The target is a PqqD family protein from Candidatus Helarchaeota archaeon.

Target sequence: MIIEDYALKPSHLGEKVGLNAAERTIFLKNEDGNVSEVLPLVYILWRKANGVNSLEDIIEYTIQRTQKKRDFVVKIVTDVFSNLKENKLIDI

Starting nanobody, numbered sequentially along the chain: QVQLQESGGGLVEAGGSLRLSCLGSGLFDDFAVVGWFRQAPGKEREFVASIDLVLDSTNYADSVKGRFTISRDNAKNTVYLQMSSLKPEDTAVYYCAGRDFFSRYVWGQGTQVTVSS

A model of the two together, with the target as the first chain:
């Protein structure tokens, strides 16, 4: 899936069900019961998808947090949300 | 497909230093985290150090803090593990691993580090 409309307002699905402190990862469970192990930035972006923040808002947040160039951040955010959709962890 | 290649292993005396390198085409495009793990004979593979390539944060196992430093060279698609004050218990095969945002791993072949008394 290619995400091109940054006015979209995604909503996360599923729930956080645990973490791996040694490897600094988070477990997210979708409604089918499938668990994804994700890195902290994915968890943060998943939480930011609250039905109110647009993709543009989330991109700007991520630029400020990482101090990376916009084109790099856009690639990361869109790739992360595409994968979240594939894993049924986001409504977009 | 991205493949990781470690180098820099060898035999070194206790108290010495060694720098491991992890090279992979697309290393910084395909992975969110690059890390080092090690496995001594008869033991399970254990975490050593990692660098988050987006957030620029590092993480170290307690057993290596203050002695090992992980770093990156974006131009060379390379991550380094600088090992100092080496001890015989650091003897192991050291593996580089790339990890994407969804915790899918790619492992290198490993490089032997042997620390003699």
């Amino acid at each position: 899936m290619i995400i091109e409309d940054y006015a979209l307002k995604p909503s996360h699905l599923g729930e956080k069900v645990g973490l791996n402190a040694a490897e600094r990862t988070i477990f997210l469970k979708n409604e089918d019961g499938n668990v994804s192990e994700v890195l902290p930035l994915v968890y943060i972006l998943w939480r930011k998808a609250n039905g109110v923040n647009s993709l543009e808002d989330i991109i700007e947040y991520t630029i400020q947090r990482t101090q990376k160039k916009r084109d790099f951040v856009v690639k990361i955010v869109t790739d992360v949300f595409s994968n979240l959709k594939e894993n049924k962890l986001i409504d977009i | 497909q991205v493949q990781l290649q470690e180098s820099g292993g060898g035999l070194v005396e206790a108290g010495g230093s060694l720098r491991l390198s992890c090279l992979g085409s697309g290393l910084f495009d395909d992975f969110a985290v690059v890390g080092w793990f090690r496995q001594a004979p008869g033991k399970e593979r254990e975490f050593v150090a990692s660098i988050d390539l987006v957030l620029d944060s590092t993480n170290y196992a307690d057993s290596v803090k203050g002695r090992f430093t992980i770093s990156r060279d974006n131009a060379k698609n390379t991550v380094y593990l600088q090992m100092s004050s080496l001890k015989p218990e650091d003897t192991a095969v050291y593996y580089c691993a790339g990890r994407d945002f969804f915790s899918r791993y790619v492992w290198g072949q490993g490089t032997q580090v042997t620390v003699s008394s």

Every structure and every effect on binding here is a prediction, presumably a reasonable guess, and none has been measured.

We begin in the binder's CDR3 with p.Phe102Tyr, which is predicted to destabilize the complex. The phenylalanine rests against target Val38, Val42, Asn83 and Leu84, a largely hydrophobic patch. The variant cannot be placed reliably, so we can only infer that the added hydroxyl fits poorly there. The starting design remains the incumbent.

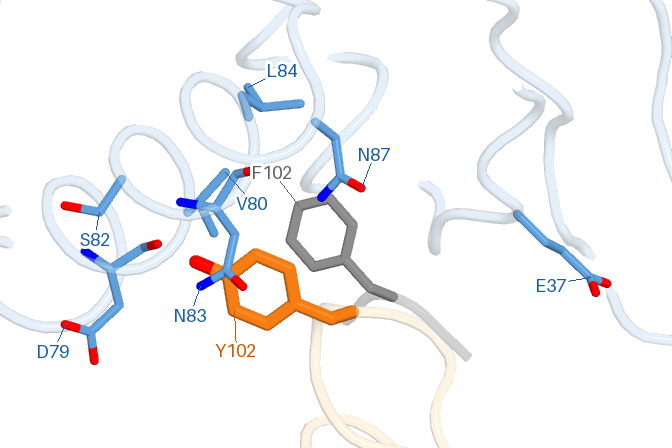
Here p.Phe102Tyr is laid onto the earlier pose, with the old side chain gray, the new one orange, and target residues including Val80, Asn83 and Leu84 blue. The close-ups each come from a single predicted structure, whose polar contacts are dashed; the discussion ignores those that don't recur across predictions.

In CDR1, p.Ala32Trp is predicted to be strongly deleterious. The alanine just grazes target Leu39, and with tryptophan no dependable binding mode emerges. There may be too little room for a large ring.

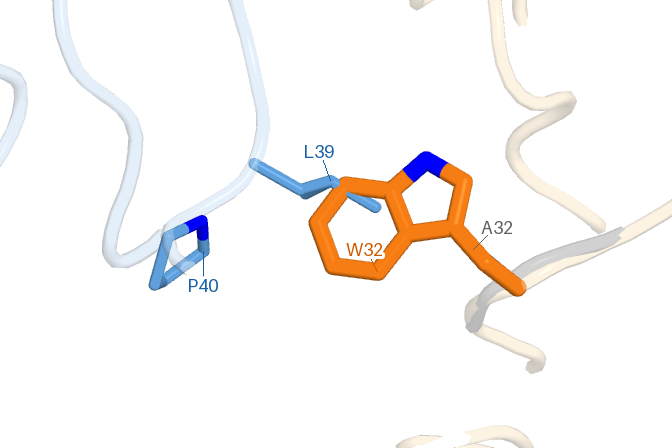
The p.Ala32Trp variant is overlaid on the earlier pose beside target Leu39 and Pro40.

Back in CDR3, p.Arg99His is predicted to destabilize the complex severely. The arginine forms salt bridges with target Glu23 and Glu37. Histidine is shorter and mostly uncharged, but the variant's position on the target is too uncertain to say which difference matters.

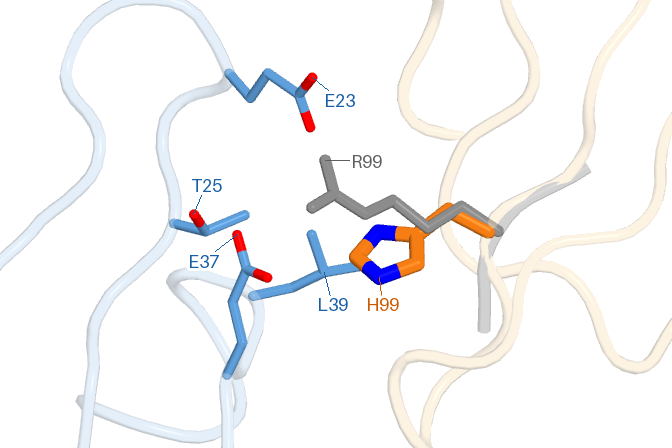
The p.Arg99His variant is overlaid on the earlier pose near target Glu23, Thr25, Glu37 and Leu39.

Next, p.Val54Ala in CDR2 comes with p.Phe101Met in CDR3, and the pair is predicted to be highly deleterious. Binder Val54 lies against target Leu41 and Ile76. Binder Phe101 covers both, along with target Leu39, Val42 and Val80, and hydrogen-bonds to Leu39 backbone to backbone. The variant has no trustworthy placement. Weakening this shared hydrophobic cluster may be the cause, but we cannot blame either mutation alone.

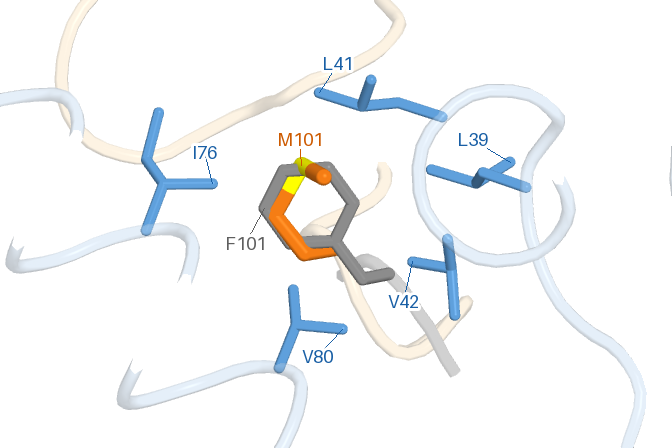
The p.Phe101Met mutation is shown with target Leu39, Leu41, Val42, Ile76 and Val80.

By itself, p.Phe101Leu is predicted to be neutral. Leucine keeps the backbone bond to target Leu39 and the packing on Val42 and Ile76, while giving up the ring's other contacts. Next door, binder Phe102 gains target Val80 and loses Val38 and Leu84. An aromatic ring seems dispensable at 101, but the incumbent stays.

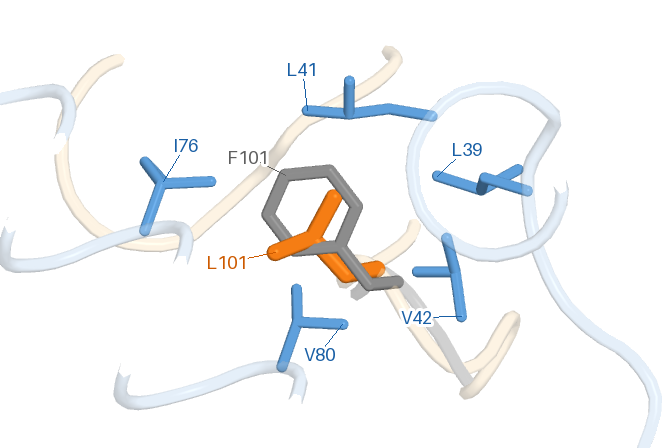
The p.Phe101Leu mutation is shown among target Leu39, Leu41, Val42, Ile76 and Val80.

Combining p.Val54Thr with p.Phe101Tyr is predicted to leave stability about unchanged. Threonine, similar in shape to valine, holds target Leu41 but lets go of Ile76. Tyrosine keeps the phenylalanine's packing without the backbone bond to target Leu39, and binder Ser103 no longer leans on target Glu37. Enough hydrophobic contact apparently survives, though neither mutation is adopted.

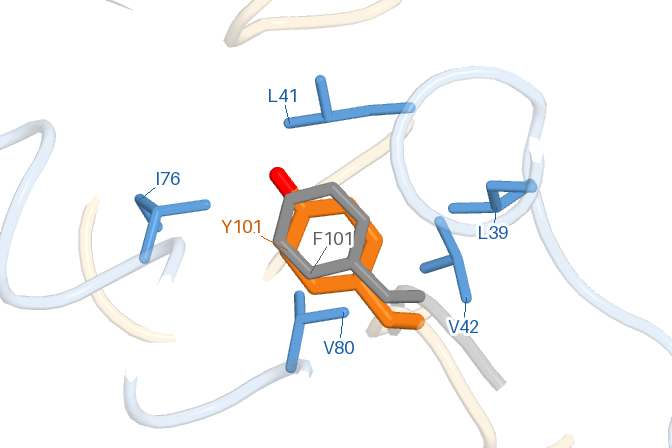
The p.Phe101Tyr mutation appears with target Leu39, Leu41, Val42, Ile76 and Val80.

Now take p.Asp29Gly in CDR1, which is predicted to stabilize the complex. The aspartate has no consistent partner, and glycine only brushes target Lys75. Binder Val33 even loses its contact with target Leu39, and binder Asn59 its hydrogen bond and packing with target Arg24. The contacts do not explain the gain; perhaps glycine lets the loop settle more comfortably. This variant becomes the incumbent.

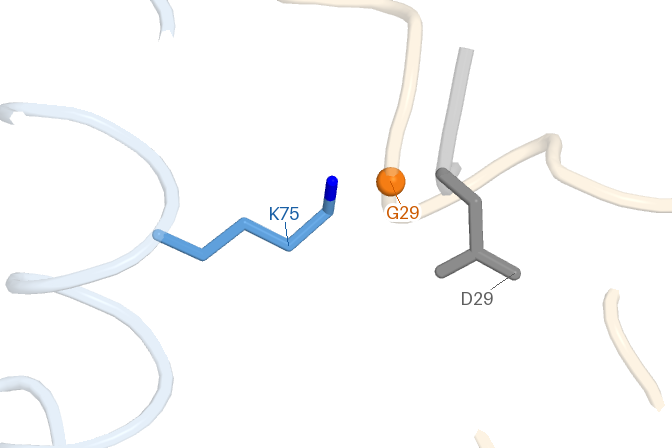
The p.Asp29Gly mutation is shown beside target Lys75.

In CDR2, p.Leu55Gly is predicted to be beneficial. The leucine hardly reaches target Thr66, and glycine makes no lasting contact. Over in CDR1, binder Asp30 gains a salt bridge to target Lys75, while also approaching the like charge of target Asp79. Removing a little-used side chain may let the binder seat differently. We carry Gly55 forward along with Gly29.

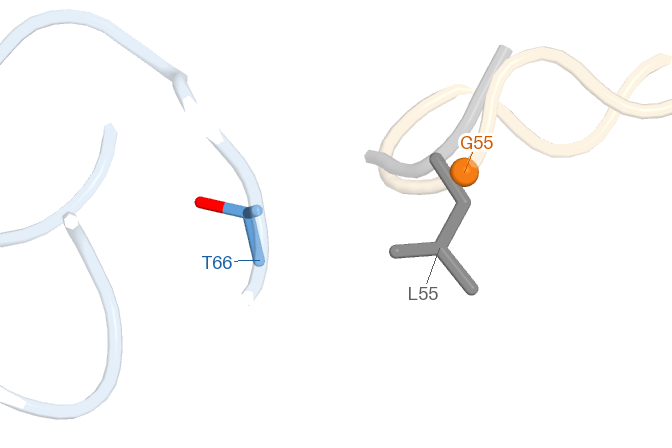
The p.Leu55Gly mutation is shown beside target Thr66.

Together, p.Asp30Ser in CDR1 and p.Asp100Thr in CDR3 are predicted to stabilize the complex. Serine gives up the salt bridge to target Lys75, but replaces the charge repulsion with target Asp79 by a hydrogen bond. Binder position 100 only skims target Leu39 before and after, and binder Arg104 loses a hydrogen bond to target Asn83. Relieving the repulsion is a plausible explanation, although the mutations' contributions cannot be separated. Both join the incumbent.

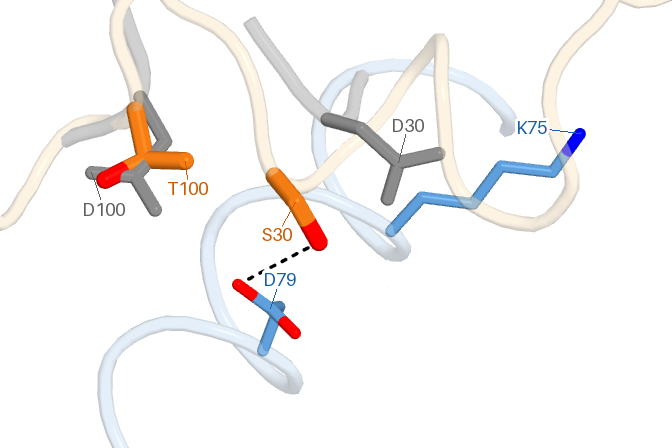
The p.Asp30Ser and p.Asp100Thr variant is shown with target Lys75 and Asp79.

On this background, p.Arg99Tyr is predicted to be neutral. The arginine now engages target Glu23 through a salt bridge and a bond to its backbone, and lies against target Leu39. Tyrosine keeps only the Leu39 packing, and binder Tyr105 also loses its hydrogen bond to Glu23. So positive charge appears optional here, and the contacts leave unclear why histidine fared so differently in the starting design. The incumbent keeps arginine.

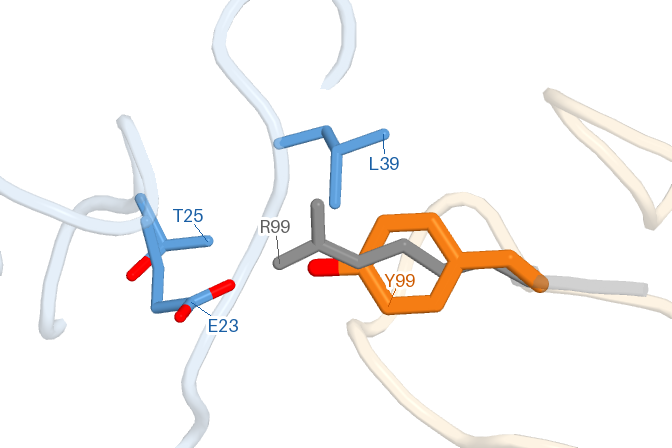
The p.Arg99Tyr mutation appears with target Glu23, Thr25 and Leu39.

The CDR2 mutation p.Asp56Trp is predicted to destabilize the complex greatly. A salt bridge to target Lys68 becomes mere packing against that lysine. Farther away, binder Ser30 loses target Asp79 and binder Phe102 loses target Val80. The bulky ring probably both forfeits the charge pairing and shifts the binder.

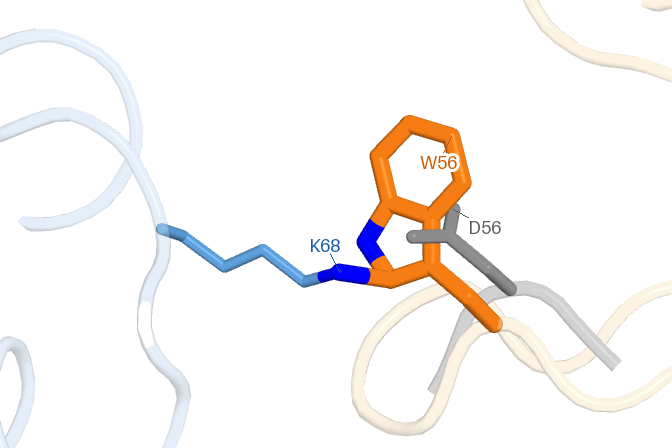
The p.Asp56Trp mutation is shown beside target Lys68.

Returning to CDR1, p.Ala32Tyr is predicted to be strongly deleterious. Tyrosine makes fuller contact with target Leu39 than alanine does, but binder Arg99 loses both Leu39 and its bond to the backbone of target Glu23. Taken with tryptophan, this suggests that a large ring here crowds its neighbors.

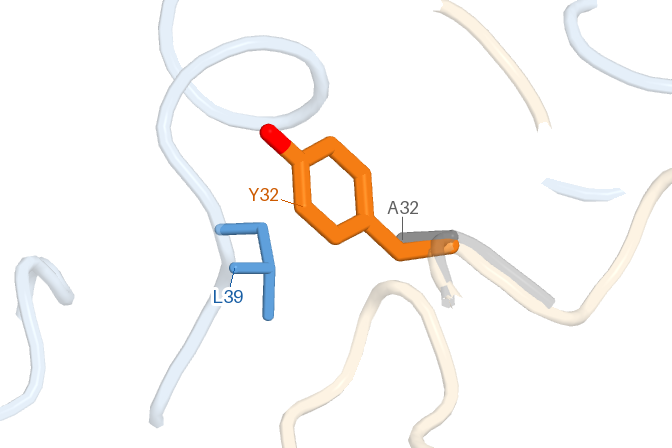
The p.Ala32Tyr mutation is shown beside target Leu39.

We revisit p.Phe102Tyr on the current incumbent, where it is predicted to destabilize the complex sharply. Phenylalanine packs against target Val38, Val42, Val80, Asn83 and Leu84. Tyrosine hydrogen-bonds to the backbone of Val80, but no longer packs against Val80 or Leu84. The new bond apparently cannot pay for the lost nonpolar fit.

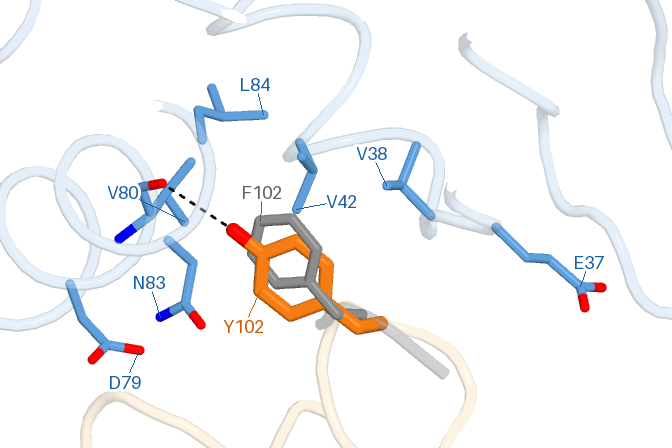
The p.Phe102Tyr mutation appears with target residues including Val38, Val42, Val80, Asn83 and Leu84.

The CDR1 pair p.Phe28Leu and p.Ser30Asn is predicted to be deleterious. Leucine still meets target Phe72, as the phenylalanine does. Asparagine loses the serine's hydrogen bond and only grazes target Asp79 and Asn83, while binder Phe102 slips off target Val80. Either the lost bond or the lost aromatic pairing could be responsible.

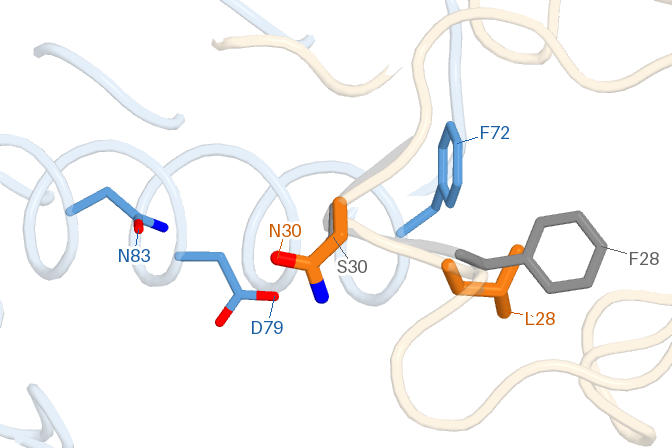
The p.Phe28Leu and p.Ser30Asn variant is shown with target Phe72, Asp79 and Asn83.

In CDR2, p.Asp56Gly is predicted to destabilize the complex, though less than tryptophan does. The salt bridge to target Lys68 dwindles to a glancing contact, with no other contact changing. Since both a large and a tiny replacement fare worse, the negative charge itself probably matters.

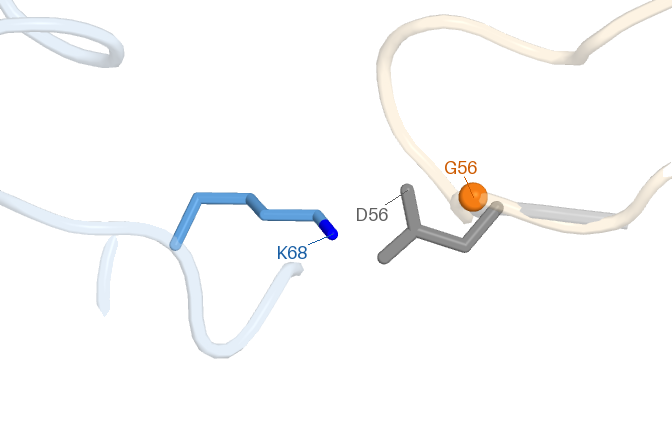
The p.Asp56Gly mutation is shown beside target Lys68.

In CDR3, p.Phe102Leu is predicted to be severely deleterious. Leucine keeps target Asn83 but loses Val38, Val42, Val80 and Leu84, and binder Phe101 takes over the contact with Val80. Being hydrophobic seems insufficient here without the ring's reach.

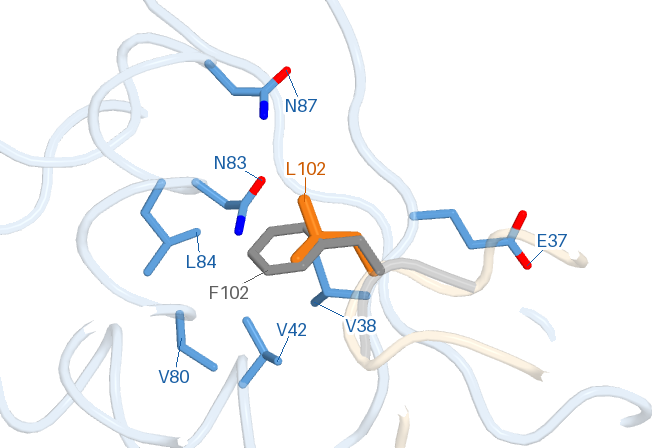
The p.Phe102Leu mutation appears with target residues including Val38, Val42, Val80, Asn83 and Leu84.

With p.Leu53Phe in CDR2, the variant is predicted to destabilize the complex. Both side chains sit at the fringe of target Lys68 and Phe72. The larger ring gains no real packing, and the contacts do not reveal why it does worse.

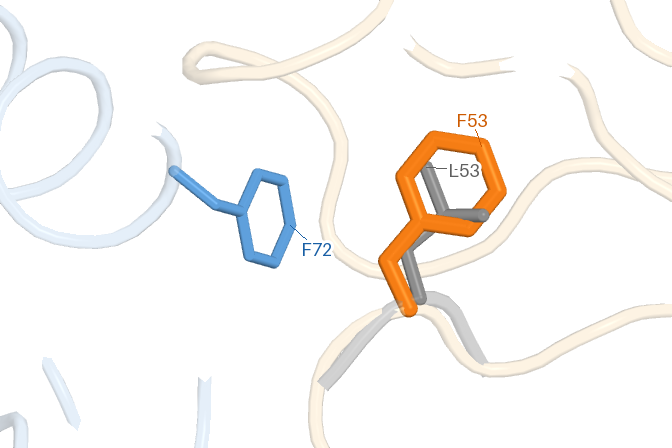
The p.Leu53Phe mutation is shown beside target Phe72.

The CDR3 mutation p.Phe102Ile is predicted to be highly deleterious. Like leucine, isoleucine retains only target Asn83 and leaves target Val80 to binder Phe101. With the tyrosine results, this points to a site that needs a full-sized ring without a polar tip.

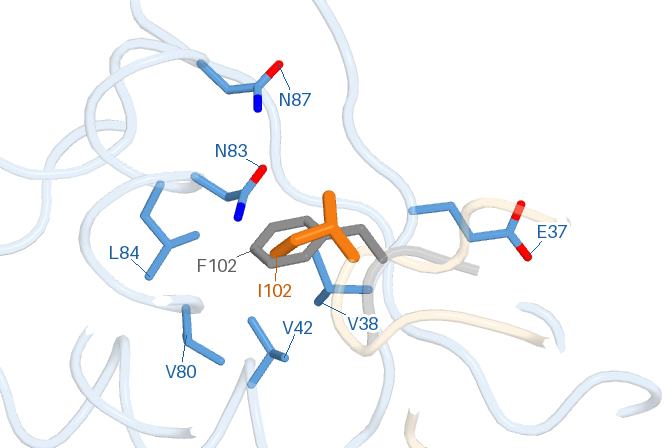
The p.Phe102Ile mutation appears with target residues including Val38, Val42, Val80, Asn83 and Leu84.

In CDR2, p.Val54Tyr is predicted to destabilize the complex greatly. In the incumbent, the valine rests on target Thr66 and its backbone hydrogen-bonds to target Lys68. Tyrosine trades those contacts for packing on target Phe72 and Ile76, and binder Phe102 loses target Val80. The ring is probably too large to let the loop sit as before.

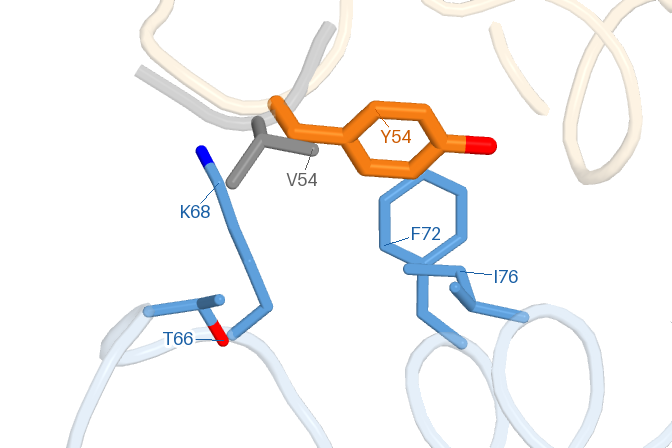
The p.Val54Tyr mutation is shown with target Thr66, Lys68, Phe72 and Ile76.

The best design overall therefore carries p.Asp29Gly, p.Asp30Ser, p.Leu55Gly and p.Asp100Thr. Its interface is modelled with confidence, and it is predicted to form a much more stable complex than the starting nanobody.

Final sequence: QVQLQESGGGLVEAGGSLRLSCLGSGLFGSFAVVGWFRQAPGKEREFVASIDLVGDSTNYADSVKGRFTISRDNAKNTVYLQMSSLKPEDTAVYYCAGRTFFSRYVWGQGTQVTVSS

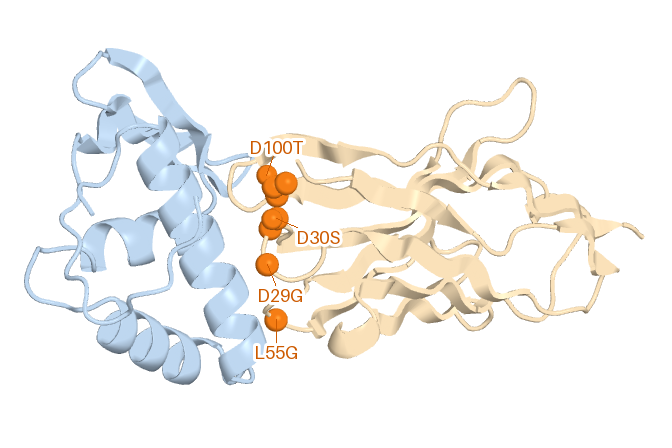
The final complex shows the target in pale blue, the binder in pale orange, and side chains that differ from the start as orange spheres.

So what does this target want? Above all, the predictions favor phenylalanine at binder position 102, against target Val38, Val42, Val80, Asn83 and Leu84. Beside it, position 101 covers target Leu41, Val42 and Ile76 and pairs with the backbone of Leu39. It is more forgiving, accepting leucine, or tyrosine in combination with Thr54.

Around that core, the predictions favor aspartate at binder 56 facing target Lys68, and a compact residue such as valine at 54. Binder Arg99 and Tyr105 engage target Glu23, although tyrosine does about as well at 99. Binder Phe28 on target Phe72 and Ser30 on target Asp79 are worth keeping, with the caveat that position 28 and position 30 were never changed alone.

The predicted gains all come from making peripheral side chains smaller or uncharged: glycine at binder 29 and 55, and serine at 30 together with threonine at 100. The predictions argue against aromatic rings at 32, 53, 54 and 56, histidine at 99, and tyrosine, leucine or isoleucine at 102, and probably against an acidic side chain facing target Asp79.